Interviewer: The target is an EthD family reductase from Polyangium: MYRVTILYPHAEGKRFDLDYYVQKHVPMVRALLGPFGLRSAEVAEGLPRNGAPPPFVVIASMTFDSLEDFQRGMAQHGRQINEDLPSYTDMKPTFQVSRIL

The starting design is a 92-residue minibinder: SKKKVKKLKKIHKKVRKLAKEIVKKKGLSDEEIKKFLDKLDDWFDFVIDWLKKNPDKYKQALDLAEVVITNTVLIFFLPEEADEVNEYVENN

Computed backbone of the complex, before any changes:
């Protein structure tokens, strides 16, 4: 199985609308990518450390049966998913693709 | 501004050329290259239209362009191929 991780790095002056992300964006992604072998989608909010902001305000993870499943889903629905980014954040996410051992 | 939109359109053209050279080296057929470039153009058009509606947010439009490039590359390859193209966007 494979994991796609989306990391939203903290940056001073940047915002992240967590309510929209959890209530609108992620449910849309689940509905669009579910037919393409999406096994789970998880959202983790970063916690402050000693009053300092976390390195990442949000870390989201998707699990797929195969990378081909992810690639086919993004080929069909990726524009709709990406067009929604400005609706919830002005941060630039980092992406990592990993194999689950 | 219209000046920033024109600059972003120039970036699109250069990104398209660079990305085409990379995917050709990976051995994609002419049909596969066309599909890749059509996808890149389609998503880049979204970024250009977004900047027109948000003319004072050019830096955010560049960040959005990098996300679009990365996701277009991920449809066909792994993230490392996006790094070369995104480095151009960051430096221009």

Where do they meet?

Designer: Mainly, binder helices 2 and 3 cover the target's helical stretch from Gln71 to Pro86, a loop carrying Asp90 and Lys92, and strand residue Phe95. Every structure and outcome here is computed rather than measured.

Interviewer: Round one is D42W/N71T. Binder Asp42 forms a salt bridge with target Arg79, and binder Asn71 hydrogen-bonds to target Asn82. Is this variant an improvement over the start?

Designer: No, it's a large predicted step backward, with no reliable binding arrangement. Losing the charge pair may contribute, though the swaps aren't separated.

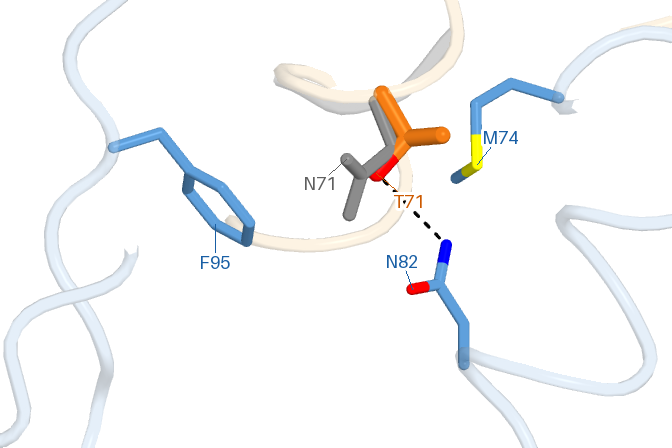
N71T near target Met74, Asn82 and Phe95, with the old side chain gray, the new one orange and target residues blue. The close-ups each come from a single predicted structure, whose polar contacts are dashed; only those that persist from model to model count as bonds in the text.

Interviewer: Next is W43S/W50K. Binder Trp43 lies against target Gly78 and Arg79, and binder Trp50 against target Pro86. Does this improve or worsen binding?

Designer: It worsens predicted binding greatly, leaving the binder's placement uncertain. Removing two large rings together probably sacrifices too much packing.

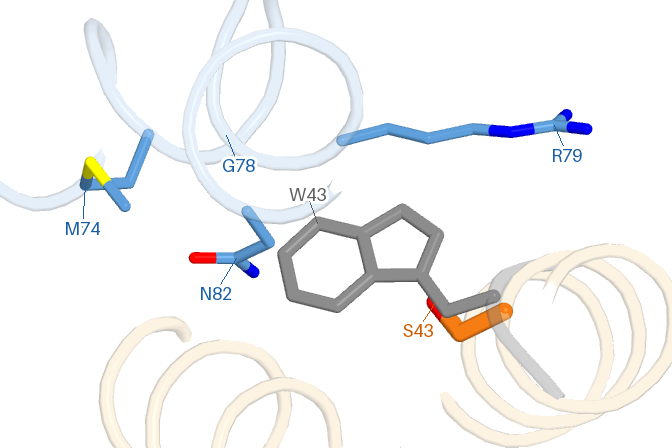
W43S near target Met74, Gly78, Arg79 and Asn82.

Interviewer: W50F/N71S changes the residues meeting target Pro86 and Asn82. Should I prioritize it?

Designer: No particular reason; predicted binding is about unchanged. The new phenylalanine still covers the proline, and serine keeps the hydrogen bond, so smaller groups of similar chemistry apparently suffice.

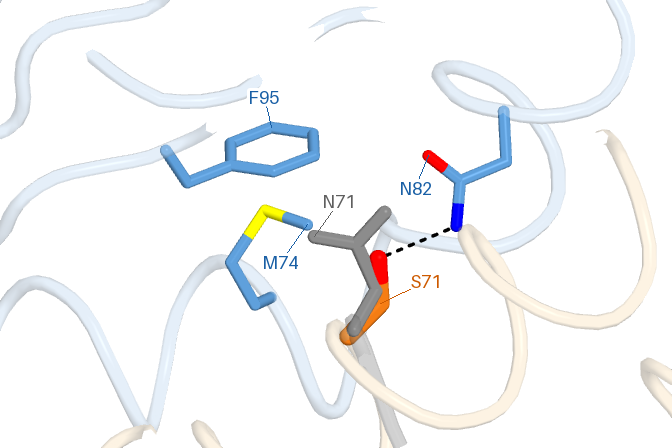
N71S near target Met74, Asn82 and Phe95.

Interviewer: Binder Gln60 rests against target Asp90. Could Q60F cost some grip?

Designer: No, the modelled grip stays much as before. The ring touches target Leu85, Pro86 and Asp90, but binder Leu64 loses contact with that leucine, so gain and loss may cancel.

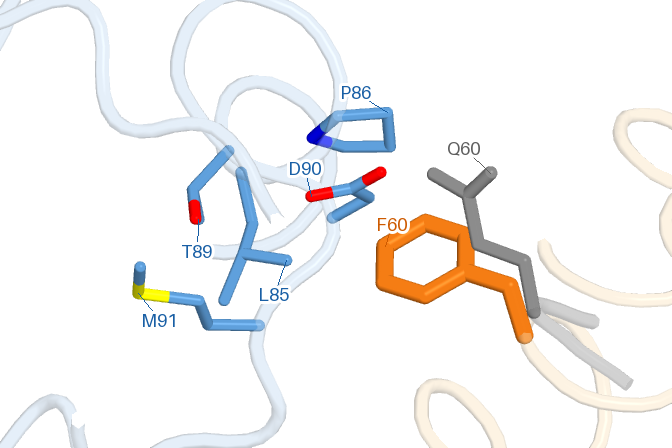
Q60F beside target Leu85, Pro86, Thr89, Asp90 and Met91.

Interviewer: L18K/V73L changes residues in binder helices 1 and 3 that make no consistent target contact. Is it predicted to strengthen or weaken binding?

Designer: Neither; predicted binding stays about the same, probably because the replacements don't engage the target either. The start remains the incumbent, our best design so far.

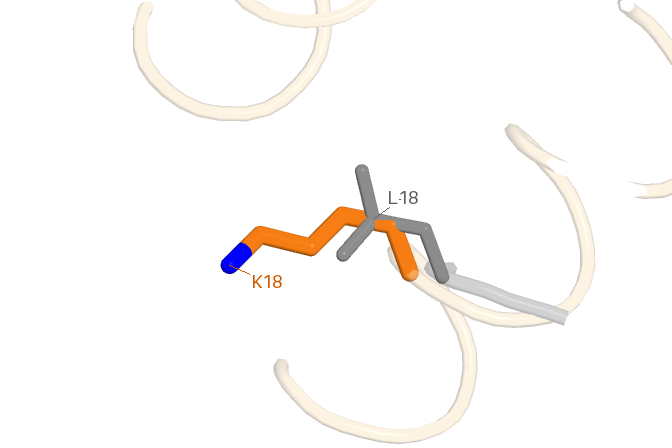
L18K, with no target residue close enough to draw.

Interviewer: In D63K/F77L, binder Asp63 starts against target Lys92, while binder Phe77, in a loop, grazes target Gln71. Is this an improvement over the incumbent?

Designer: No, it's predicted to be far worse, and no convincing complex emerges. Placing lysine beside lysine could cause repulsion, although the loop swap may also matter.

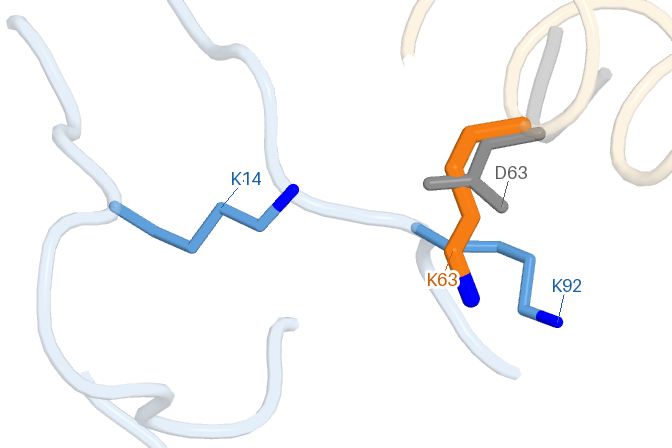
D63K laid onto the earlier design's pose, near target Lys14 and Lys92.

Interviewer: Binder Phe46, in helix 2, leans on target Glu83. Can you tell me whether F46W improves or worsens binding?

Designer: It improves predicted binding and becomes the incumbent. Tryptophan keeps that contact and reaches target Pro86. Aromatic faces suit proline rings, which may outweigh two lost hydrogen bonds: from binder Asp42's backbone to target Arg79, and from binder Asn71 to target Asn82.

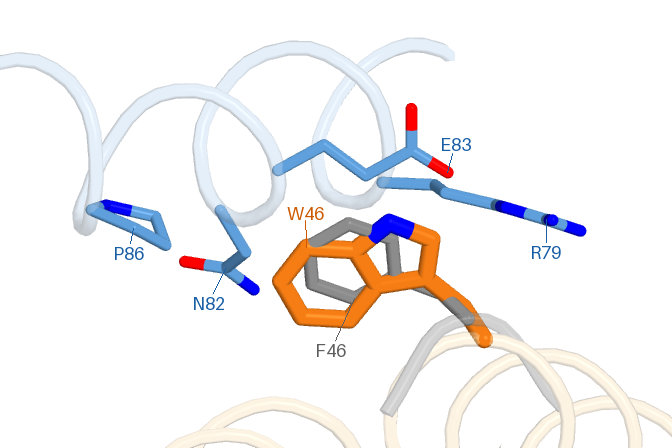
F46W beside target Arg79, Asn82, Glu83 and Pro86.

Interviewer: D42Y/D63W replaces the aspartates facing target Arg79 and Lys92. Should I prioritize it?

Designer: No, deprioritize it; predicted binding falls. Binder Trp63 spreads across target Asp90 through Pro93, and binder Tyr42 touches target Arg79 with a backbone hydrogen bond, but the salt bridge goes. Binder Asn71 also leaves target Asn82. Broader contact seems a poor trade for complementary charge.

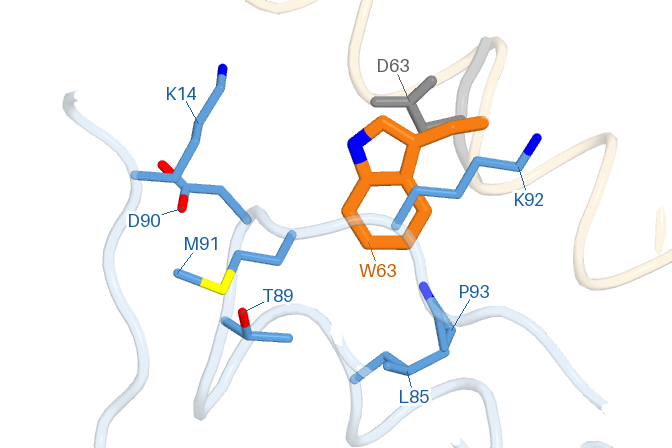
D63W near target Leu85, Asp90, Met91, Lys92 and Pro93.

Interviewer: Binder Gln60 meets target Asp90, and binder Ile75 nestles against target Met74 and Ala75. Could Q60G/I75Y cost some grip?

Designer: Yes, the predicted grip loosens drastically, with no dependable placement. Glycine may destabilize helix 3, or tyrosine may fit poorly where isoleucine sits.

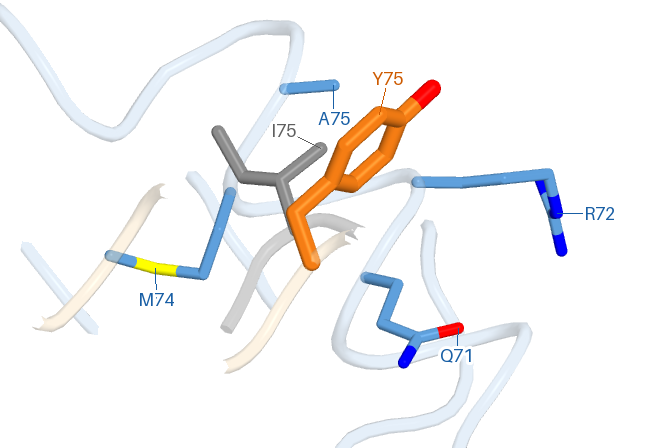
I75Y near target Gln71, Arg72, Met74 and Ala75.

Interviewer: This round takes D42Y alone, replacing the salt-bridge partner of target Arg79. Does it strengthen or weaken binding?

Designer: It's predicted to weaken it. Tyrosine still lies against the arginine and gains a backbone hydrogen bond, but that apparently can't replace the negative charge.

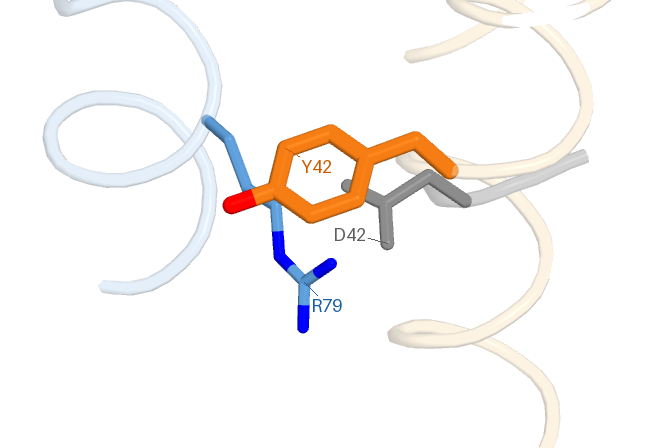
D42Y beside target Arg79.

Interviewer: D63A/F77I changes the aspartate against target Lys92 and the phenylalanine skimming target Gln71. Is it an improvement over the incumbent?

Designer: No, it's a predicted step backward. Both contacts persist, though binder Val67 loses target Leu85, and binder Asn71 trades packing for a hydrogen bond with target Asn82. Losing the acid near lysine is a plausible cause, but it isn't isolated.

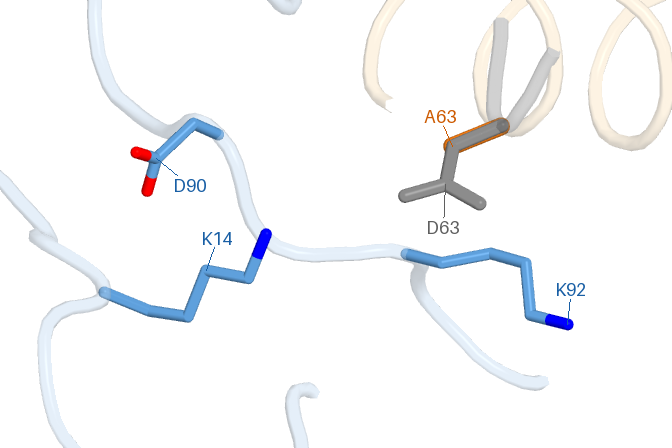
D63A near target Lys14, Asp90 and Lys92.

Interviewer: Binder Glu66 forms a salt bridge with target Lys92, and binder Leu74's backbone hydrogen-bonds to target Gln71. Does E66Y/L74F improve or worsen binding?

Designer: It worsens predicted binding. Binder Phe74 keeps the backbone bond and touches target Val97, while binder Tyr66 merely rests on the lysine. The missing salt bridge probably costs more than the rings supply.

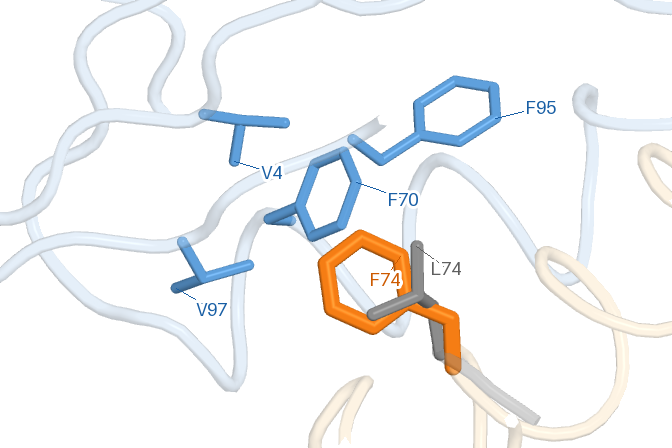
L74F near target Val4, Phe70, Phe95 and Val97.

Interviewer: Binder Lys39 hydrogen-bonds to target Ala75's backbone, and binder Trp43 covers target Gly78 and Arg79. Should I prioritize K39I/W43E?

Designer: Yes, prioritize it; predicted binding rises, and both swaps join F46W in the incumbent. Binder Ile39 only brushes the alanine, but binder Glu43 lies against target Arg79, hydrogen-bonding to its backbone and to target Asn82. Binder Trp46, Val68 and Asn71 gain packing, while binder Asp42 loses some. An acid plausibly suits this polar patch, though neither swap can take sole credit.

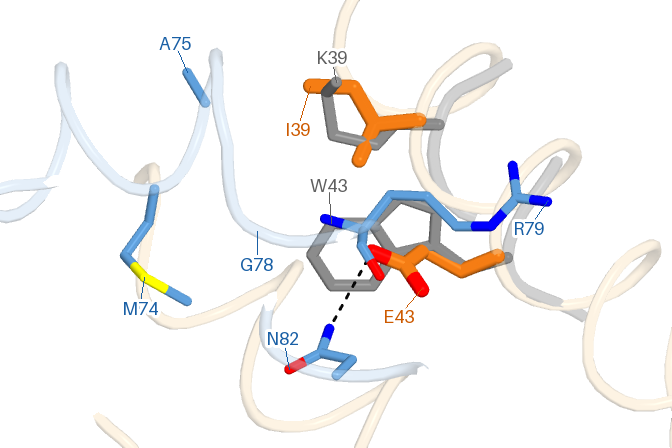
K39I/W43E beside target Met74, Ala75, Gly78, Arg79 and Asn82.

Interviewer: Binder Trp46 now spans target Arg79, Glu83 and Pro86, and binder Glu90 just reaches target Lys92. Could W46Y/E90Q cost some grip?

Designer: Yes, the modelled grip loosens. Tyrosine keeps target Glu83 and hydrogen-bonds to its backbone, but loses the other two contacts, and binder Asp42 loses its salt bridge. Binder Gln90 remains marginal. The smaller ring seems the likelier cause, although removing a charge may contribute.

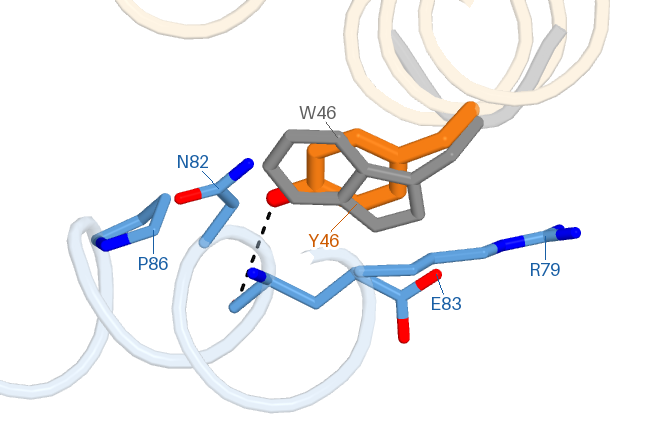
W46Y beside target Arg79, Asn82, Glu83 and Pro86.

Interviewer: Binder Ile75 sits on target Met74 and Ala75, and binder Phe76 grazes target Gln71. Does I75H/F76L strengthen or weaken binding?

Designer: It's predicted to weaken it greatly. Histidine keeps isoleucine's partners and adds packing and a backbone hydrogen bond with target Gln71, which binder Leu76 only skims. Neighboring contacts shift both ways, with binder Leu74 losing its own bond to that glutamine and its contact with target Phe70. A polar ring may disturb this greasy patch, but the contacts don't fully explain so large a drop.

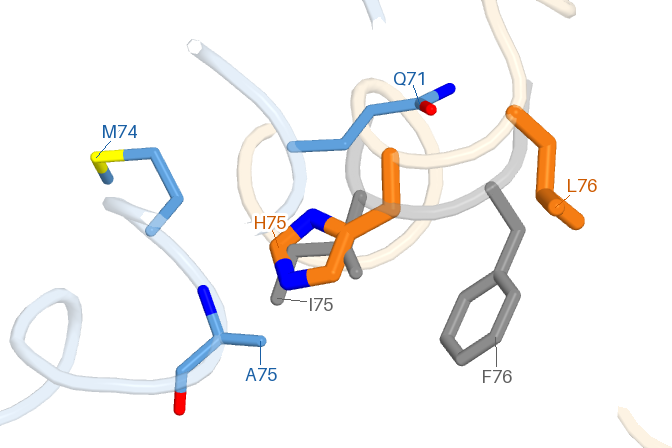
I75H/F76L near target Gln71, Met74 and Ala75.

Interviewer: Q60F/F77D replaces the glutamine against target Asp90 and the phenylalanine brushing target Gln71. Is it an improvement over the incumbent?

Designer: Yes, a predicted improvement, and both swaps stay. Binder Asp77 hydrogen-bonds to target Gln71, and binder Phe60 covers target Leu85, Pro86 and Asp90. Elsewhere, helix 2 gains some packing and helix 3 loses some. Since Q60F alone looks neutral, the new hydrogen bond is an appealing explanation, but that comparison comes from a different background.

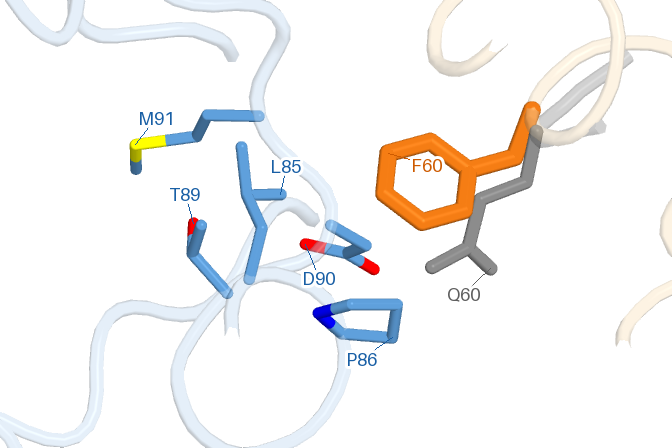
Q60F among target Leu85, Pro86, Thr89, Asp90 and Met91.

Interviewer: Which design ranks best overall?

Designer: The one carrying K39I/W43E/F46W/Q60F/F77D, predicted to bind far better than the start: SKKKVKKLKKIHKKVRKLAKEIVKKKGLSDEEIKKFLDILDDEFDWVIDWLKKNPDKYKFALDLAEVVITNTVLIFDLPEEADEVNEYVENN

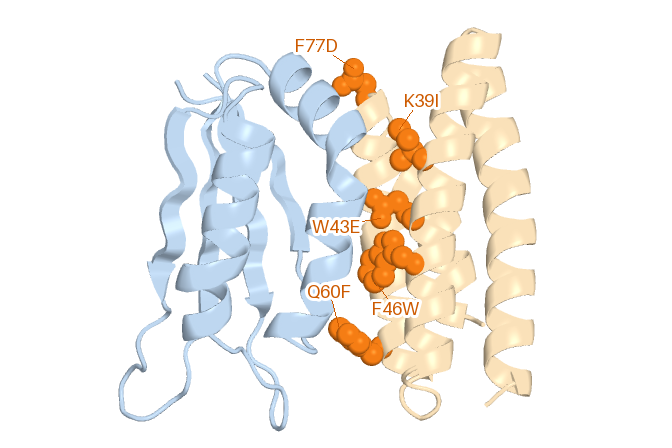
The final complex, with the target pale blue, the binder pale orange and side chains that differ from the start as orange spheres.

Interviewer: What does this target want from a binder?

Designer: The predictions favor acids facing its positive charges: binder Asp42 and Glu43 at target Arg79, and binder Asp63, Glu66 and perhaps Glu90 at target Lys92. Around target Pro86 they favor aromatics, with tryptophan at binder position 46, tryptophan or phenylalanine at 50, and phenylalanine acceptable at 60. They also favor hydrophobic binder Ile75 against target Met74 and Ala75, and probably a hydrogen-bond acceptor at binder position 77 for target Gln71. The evidence is cleanest for binder Asp42 and Trp46, where single swaps isolate the effect.

They disfavor trading the acids at binder positions 42, 63 and 66 for rings, even when contact broadens. Paired swaps also argue for avoiding lysine at 50 or 63, glycine at 60, and polar rings at 75.